Q: What surface does this minibinder cover on its target, a DUF1027 domain-containing protein from Mycoplasmatota?

A: It covers a helix, neighbouring strands and a loop, which form a hydrophobic patch with a polar, charged rim.

Q: Here is the target: MIIETQFGNFTLIDQTKDAFDIVKFQERYVPETFDKYDYIVGDVASDLLRIKGFFDNTKEKRNLKTIPDYINETCNFACGYFILKRIK

And the 89-residue starting binder: MSEEEEEEEEEEEEELLRIVREYREIFRKSPPSDWREILKEFLDKVPPFDEDIFEKYEELLEETDEDVAIFLYIAAANRIYEKIKKRRQ

The predicted pose of the binder on its target:
Amino acid sequence: MIIETQFGNFTLIDQTKDAFDIVKFQERYVPETFDKYDYIVGDVASDLLRIKGFFDNTKEKRNLKTIPDYINETCNFACGYFILKRIK
Amino acid sequence: MSEEEEEEEEEEEEELLRIVREYREIFRKSPPSDWREILKEFLDKVPPFDEDIFEKYEELLEETDEDVAIFLYIAAANRIYEKIKKRRQ
Repeated sequence: MIIETQFGNFTLIDQTKDAFDIVKFQERYVPETFDKYDYIVGDVASDLLRIKGFFDNTKEKRNLKTIPDYINETCNFACGYFILKRIK
Repeated sequence: MSEEEEEEEEEEEEELLRIVREYREIFRKSPPSDWREILKEFLDKVPPFDEDIFEKYEELLEETDEDVAIFLYIAAANRIYEKIKKRRQ
């Protein structure tokens, strides 16, 4: 599914528990921080959204290989989360 | 359900979680070129998923890059954890 935002377009790769809310995502998005990332992962705990950026390039520290670790650390894969891939 | 059956079910769940954890580490340590094979090995060791996820998996593996494999692993891990969480509630 393609997500069009004021900060660019994304493919919604996956989400659980209807975690993706475009209004909340755009409120959390900071261009200076997130424009450089190829993936954005969000998680929702107690109705609070957090987002983290990840590179496609596996030579970078925070890259797509570490997305499973992030989701495991955040909620053992058992919370509302979403994964976006930037459309270039 | 007997105490023996409850203990056996819990042991099966813990083994399943161990497999999930081990494959998360394997994905992290492996180059992207291995991820399709790693995903297949993982899916052979865990209970089958809904028919639609398997169809999606097969289609994506024929047409796509290595990144699809890691996202399908994440989806599978989520379903395993959610099933266990529901059973323990």

How do they meet?

A: The binder's helix 4 lies across the patch, while helices 1 and 2 reach the target helix around Lys65 and Asp69. Every structure and binding effect discussed here is computed, not measured.

Q: Step 1 is Phe27Gln + Arg28Glu + Phe71Trp + Tyr81Phe. In binder helix 1, Phe27 grazes target Lys65 and Arg28 pairs with Asp69. In helix 4, Phe71 sits among target Ile13, Tyr39, Ile67 and Ile83, and binder Tyr81 against target Asn76 and Phe77. True or false: predicted binding weakens.

A: True, greatly, and no reliable complex emerges. Glutamate may repel target Asp69 and tryptophan may be too bulky, but neither is isolated.

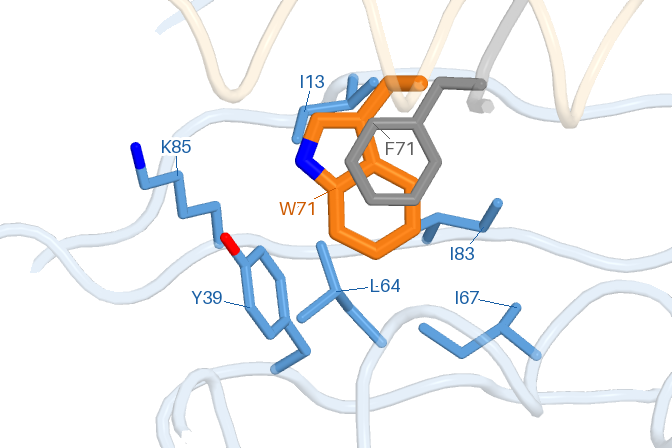
Phe71Trp near target Ile13, Tyr39, Ile67 and Ile83, with the old side chain gray, the new one orange and target residues blue. Dashes in these pictures mark polar contacts in a single prediction; the text counts only contacts that most of the models share.

Q: Binder Pro48, in helix 2, has no steady contact, and Ala75, in helix 4, brushes target Asp14. Is Pro48Gly + Ala75Ser predicted to bind more strongly than the parent sequence, the best so far?

A: No, about equally, so the parent sequence stays. Both positions remain peripheral, which probably explains it.

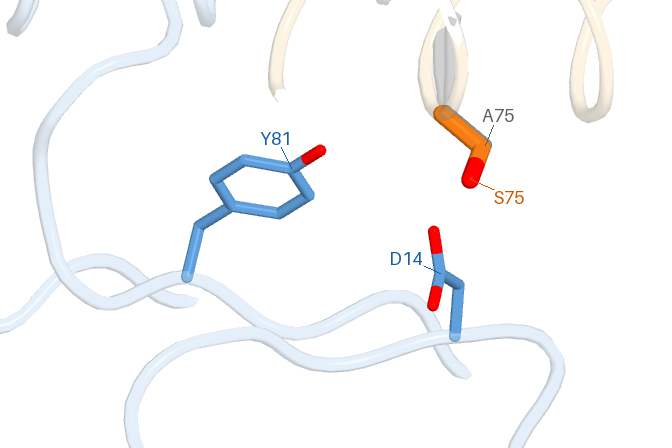
Ala75Ser beside target Asp14 and Tyr81.

Q: Binder Arg24, in helix 1, lies against target Pro68 and Phe77, salt-bridges Asp69 and hydrogen-bonds Asn72. Binder Asp67, in helix 4, bonds to target Tyr39 and Lys85. What's the likely effect of Arg24Lys + Asp67His?

A: A large predicted loss, with no trustworthy docking. Lysine lacks arginine's broad hydrogen-bonding tip, and histidine lacks aspartate's negative charge; either could matter.

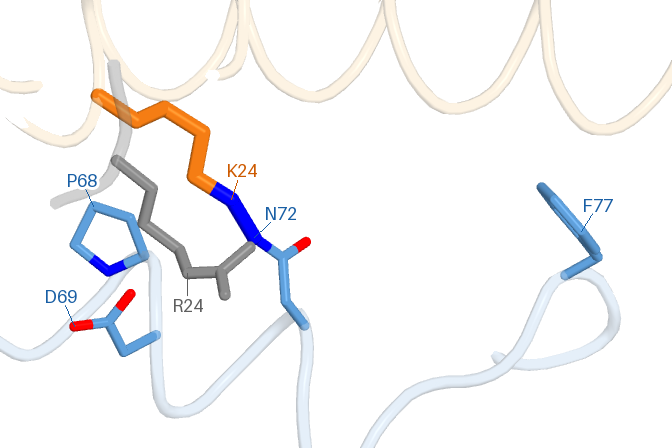
Arg24Lys among target Pro68, Asp69, Asn72 and Phe77.

Q: Arg24Lys + Lys85Arg changes that arginine along with binder Lys85, which sits in helix 4 near the like-charged target Lys17. True or false: expected binding drops.

A: True, sharply, and the placement is again uncertain. Suspicion falls on the shared Arg24Lys, though it never appears alone.

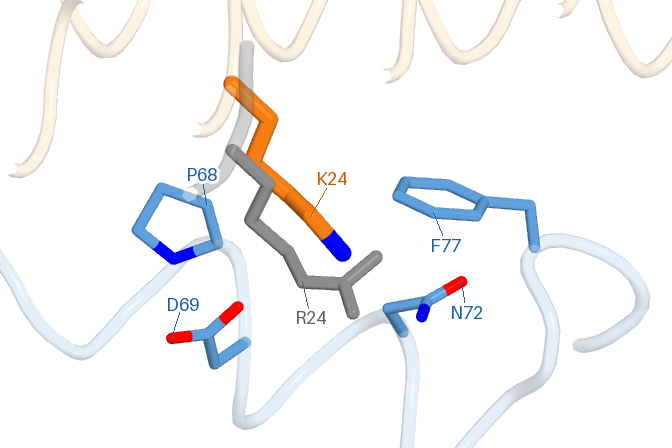
Arg24Lys facing target Asp69, Asn72 and Phe77.

Q: Binder Pro32, in helix 2, grazes target Thr58, while binder Val68, in helix 4, has no lasting contact. Is Pro32Ile + Val68Gln a stronger binder in the predictions?

A: Yes, and it becomes the parent sequence. Ile32 lightly touches target Thr58, Leu64 and Lys65, and Gln68 skims target Ile13 and Lys85, although binder Arg28 loses a backbone hydrogen bond with target Lys65. Wider coverage of the rim may help.

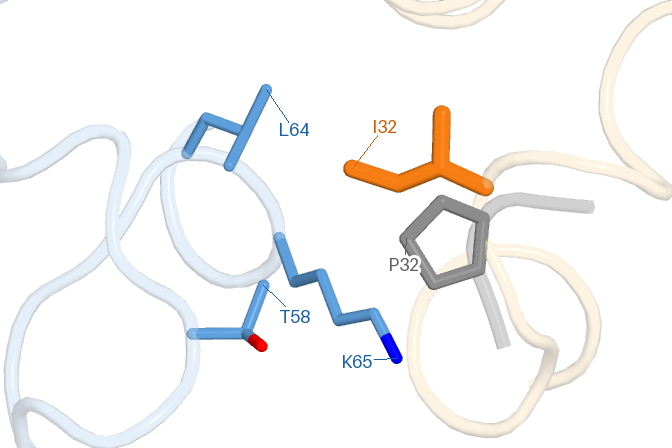
Pro32Ile near target Thr58, Leu64 and Lys65.

Q: What's the likely effect of Arg24Asn + Asp67Ile + Ala75Asn + Asn78Phe? Binder Arg24 pairs with target Asp69, while binder Asp67 and Ala75 now make only glancing contacts. Asn78, also in helix 4, hydrogen-bonds the target Phe77 backbone.

A: A predicted loss. Ile67 meets target Leu64, Asn75 bonds to target Asp14, and Phe78 reaches target Thr16, Lys17 and Tyr81. But Asn24 keeps only target Pro68, the backbone bond disappears and central packing thins, apparently outweighing the additions.

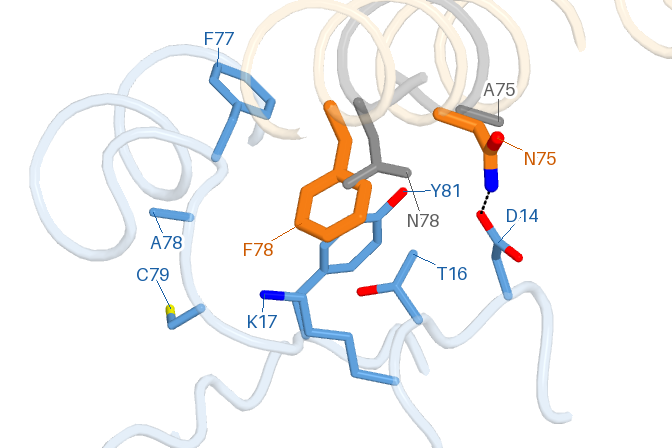
Asn78Phe and Ala75Asn near target Asp14, Thr16, Lys17, Phe77 and Tyr81.

Q: Step 7 is Arg28Tyr + Tyr73Pro + Tyr81Lys + Lys85Met. The old residues face target Asp69, Pro68, Phe77 and Lys17, respectively. True or false: modelled binding weakens.

A: True, by a lot. Tyr28 contacts target Lys65, and both Lys81 and Met85 reach target Phe77, but a salt bridge goes and Pro73 makes no steady contact. Proline probably also distorts helix 4.

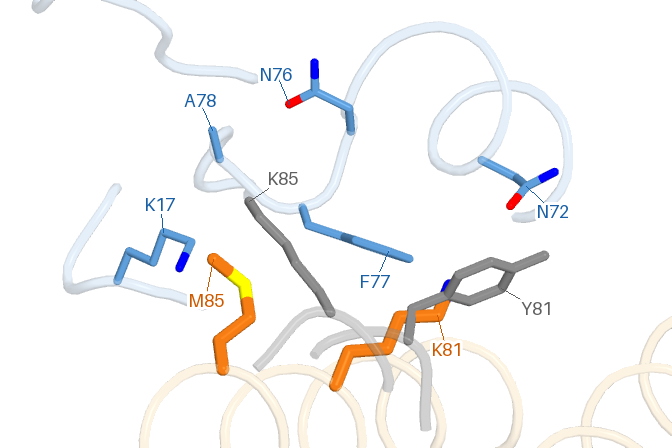
Tyr81Lys and Lys85Met near target Lys17, Asn76 and Phe77.

Q: Glu4Ala + Ile26Lys + Lys29Glu + Ala75Ser changes three helix 1 residues off the interface and the alanine brushing target Asp14. Is this variant expected to bind more strongly?

A: Yes, and all four edits carry forward. The contacts are unchanged and don't explain the gain. Ala75Ser was part of a neutral pair earlier, which hints that the helix 1 edits contribute.

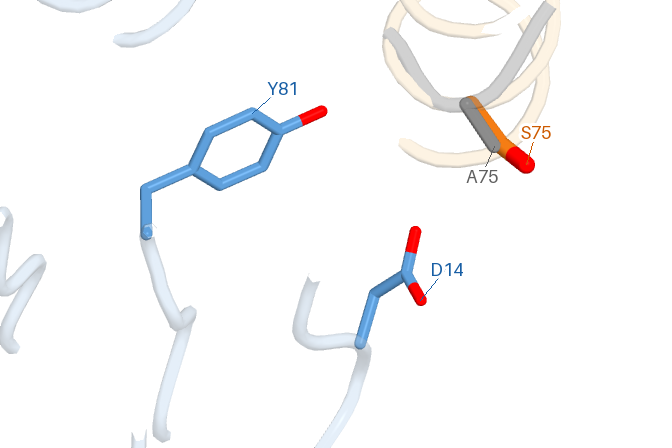
Ala75Ser next to target Asp14 and Tyr81.

Q: Binder Glu59, in helix 3, has no target partner. Glu82, in helix 4, salt-bridges target Lys17 and rests on Ala78. What's the likely effect of Glu59Lys + Glu82Gln?

A: A loss in computed binding. Lys59 stays out of contact, and Gln82 hydrogen-bonds the target Ala78 backbone, plausibly a poor trade for the salt bridge.

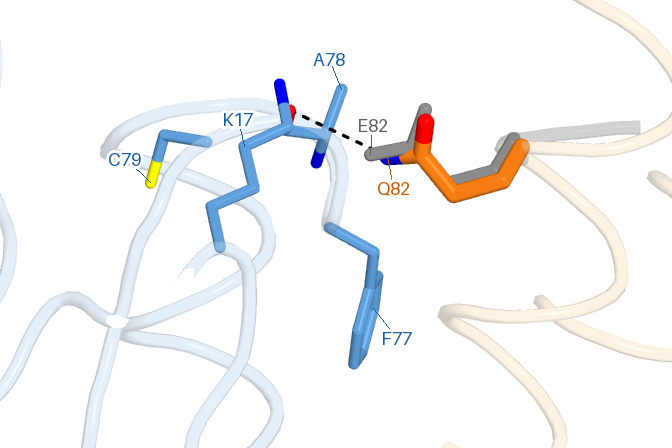
Glu82Gln near target Lys17 and Ala78.

Q: Binder Phe71 occupies the pocket by target Ile13, and binder Tyr81 covers target Asn76 and Phe77. True or false: Phe71Tyr + Tyr81Trp lowers predicted affinity.

A: True, severely, leaving no dependable arrangement. A hydroxyl may be costly to bury in that greasy pocket, though the larger tryptophan could contribute.

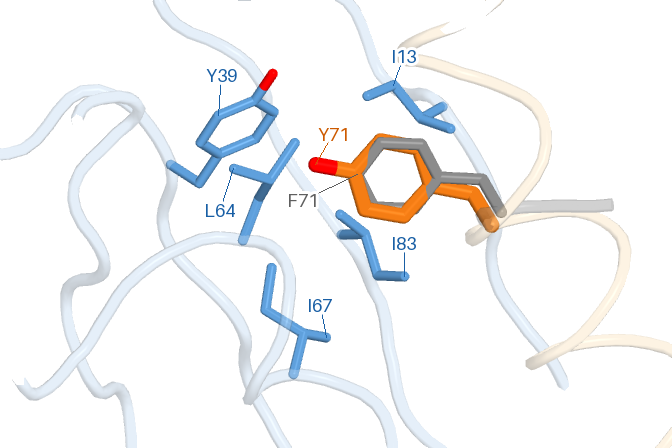
Phe71Tyr among target Ile13, Tyr39, Ile67 and Ile83.

Q: Step 11 is Ile74Val + Ser75Val + Ala77Lys + Glu82Gln, all in helix 4. Ile74 nestles among target Ile67, Pro68, Ile71, Phe77, Tyr81 and Ile83; the others meet target Asp14, Phe77 and Lys17, respectively. Is this a stronger predicted binder?

A: No, far weaker, with no settled position. Valine may underfill the centre and lysine may crowd target Phe77, while glutamine cannot form the salt bridge.

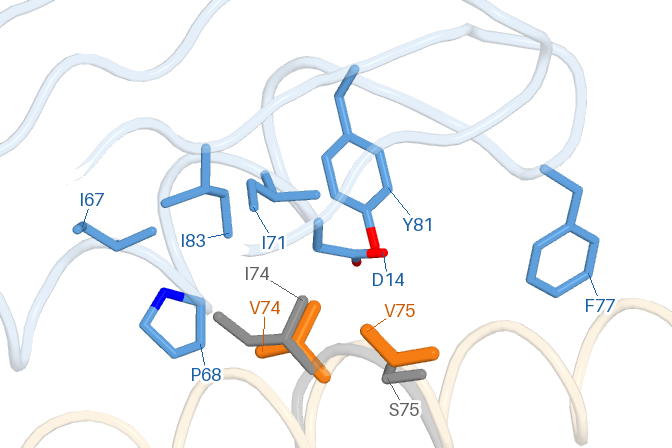
Ile74Val and Ser75Val near target Asp14, Ile67, Ile71 and Phe77.

Q: In helix 4, binder Gln68 skims target Ile13, Tyr39 and Lys85, and binder Ile70 leans on target Lys65 and Pro68. What's the likely effect of Gln68Asn + Ile70Asp?

A: A steep predicted loss, without a credible complex. Aspartate probably pays heavily for shedding water where isoleucine packed.

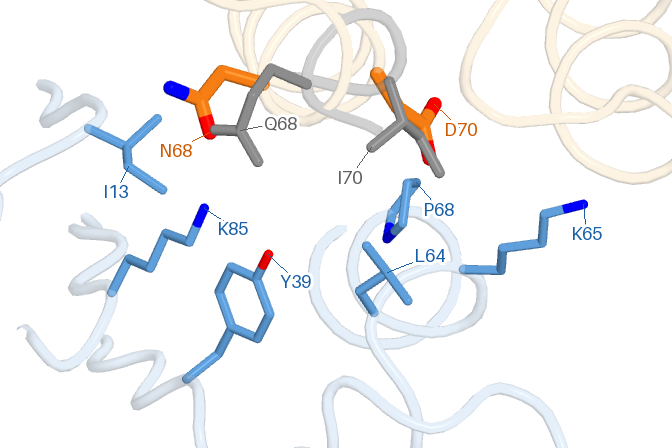
Ile70Asp and Gln68Asn near target Ile13, Tyr39, Lys65 and Pro68.

Q: Arg24Met + Ile32Glu + Ile70Thr + Phe71Met replaces residues touching target Asp69, Leu64, Pro68 and Ile13, respectively. True or false: computed binding falls.

A: True, a long way, and the new contacts are uncertain. Removing a salt bridge while reshaping hydrophobic contacts may be too much, but no single edit can be blamed.

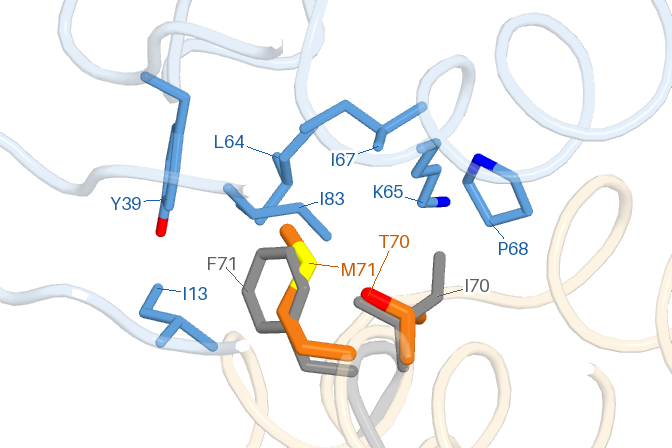
Phe71Met and Ile70Thr near target Ile13, Tyr39, Lys65 and Pro68.

Q: Phe71Val + Tyr73Leu replaces the binder's rings against target Ile13 and Pro68. Is it predicted to bind better than the parent sequence?

A: No, much worse, and it finds no convincing fit. Both replacements are hydrophobic, suggesting that size and shape matter too.

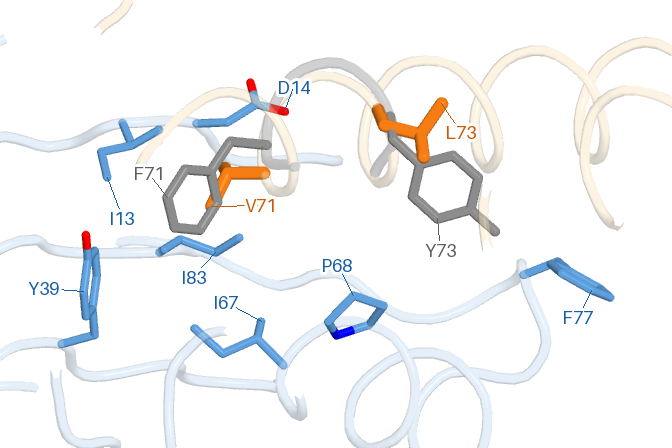
Phe71Val and Tyr73Leu near target Ile13, Tyr39 and Pro68.

Q: What's the likely effect of Arg24Asn + Ile74Leu, changing the partner of target Asp69 and the isoleucine at the patch's centre?

A: A large expected loss. Asn24 touches target Pro68 and hydrogen-bonds Asp69, without a charge pair. Leu74 keeps target Pro68, Ile71 and Phe77 but loses Ile67, Tyr81 and Ile83. Binder Leu17 and Val20 gain contacts on the target loop, apparently too little to compensate.

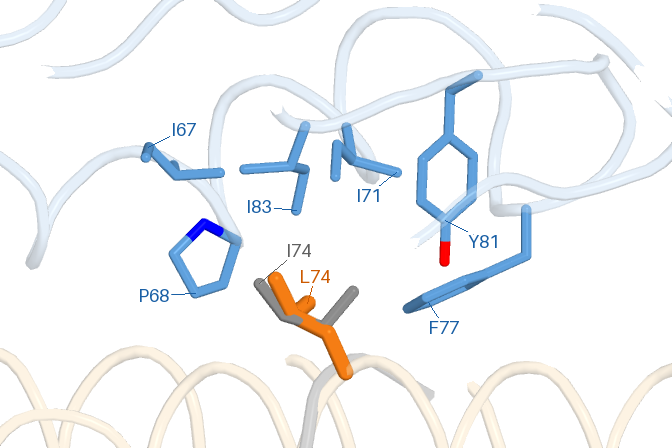
Ile74Leu among target Ile67, Pro68, Ile71, Phe77, Tyr81 and Ile83.

Q: Step 16 is Arg24Glu + Arg28Lys + Gln68His + Tyr81Trp. Both arginines pair with target Asp69, the glutamine grazes the strands, and the tyrosine covers target Asn76 and Phe77. True or false: predicted binding weakens.

A: True, greatly. Lys28 engages target Lys65, His68 brushes target Lys85, and Trp81 bonds to the target Asn76 backbone. But both salt bridges vanish, and Glu24, despite a backbone hydrogen bond, puts like charge beside target Asp69, a plausible cause.

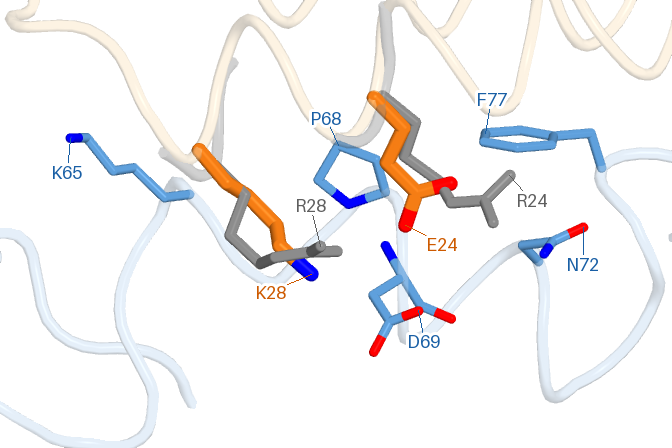
Arg24Glu and Arg28Lys near target Lys65, Pro68 and Asp69.

Q: Arg24Glu + Ile74Leu again changes the residues on target Asp69 and the central patch. Is this a stronger binder as modelled?

A: No, far weaker, with no reliable placement. Charge repulsion and leucine's different branching may compound each other.

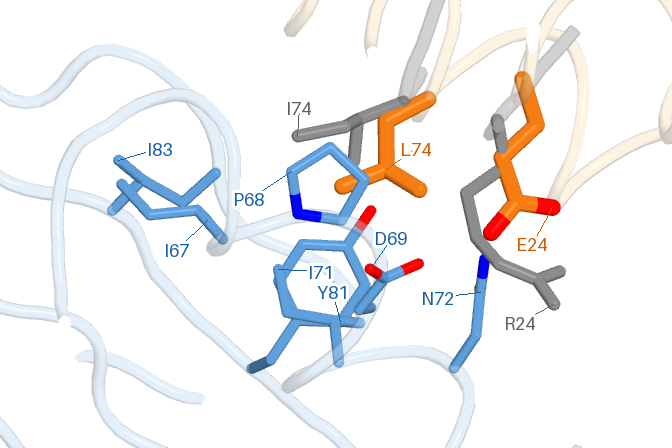
Ile74Leu and Arg24Glu near target Ile67, Pro68, Asp69 and Ile71.

Q: What's the likely effect of Arg24Ile + Phe71Asp, replacing that arginine and the ring beside target Ile13?

A: A major predicted loss, and the docking is unresolved. Isoleucine cannot pair with target Asp69, and aspartate presumably suits the hydrophobic pocket poorly.

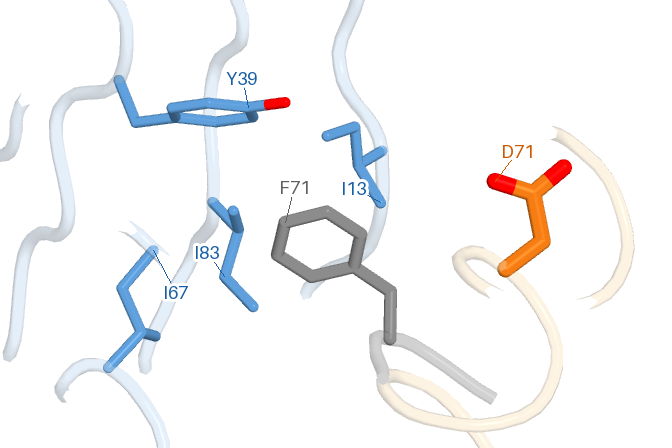
Phe71Asp, laid onto the parent sequence's pose, among target Ile13, Tyr39, Ile67 and Ile83.

Q: Binder Leu17, in helix 1, and Pro47, in helix 2, make no steady target contact. True or false: Leu17Lys + Pro47Glu weakens predicted binding.

A: False, it is predicted to strengthen, and both edits are kept. Neither new residue holds onto the target, so contacts offer no explanation.

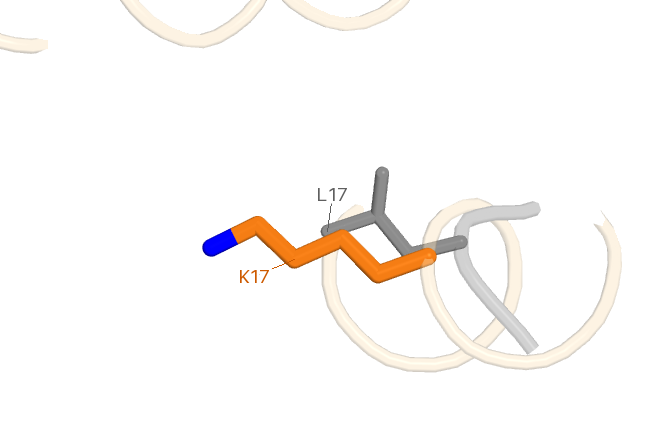
Leu17Lys, with no target residue close enough to draw.

Q: Which design is best overall?

A: The one carrying Glu4Ala + Leu17Lys + Ile26Lys + Lys29Glu + Pro32Ile + Pro47Glu + Val68Gln + Ala75Ser. It is predicted to bind far better than the start, with a confidently modelled interface.

Its sequence is: MSEAEEEEEEEEEEELKRIVREYREKFRESPISDWREILKEFLDKVEPFDEDIFEKYEELLEETDEDQAIFLYISAANRIYEKIKKRRQ

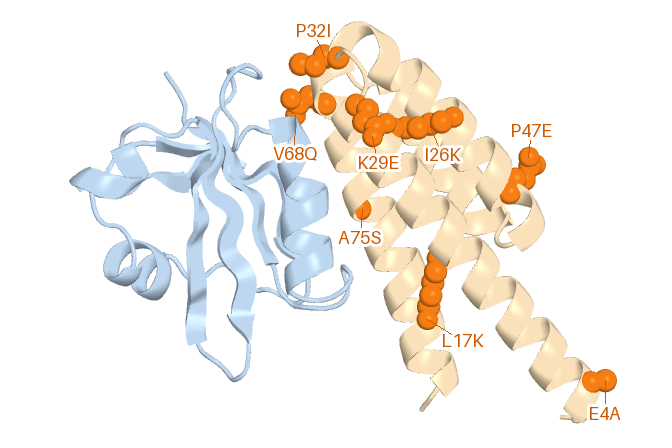
The final complex, with the target pale blue, the binder pale orange and side chains that differ from the start as orange spheres.

Q: What does this target want from a binder?

A: The predictions favor a closely fitted hydrophobic face on binder helix 4: Ile70, aromatic Phe71, branched Ile74 and small Ala77, flanked by Tyr73 and Tyr81. Around it, they favor binder Arg24 and Arg28 against target Asp69, binder Asn78 on the target Phe77 backbone, and binder Glu82 against target Lys17.

They disfavor resizing that face, adding charge or proline to it, and removing the salt bridges, though edits always come in groups, so each preference is an inference. The predicted gains all come from leaving this core intact and editing the rim or positions away from the target.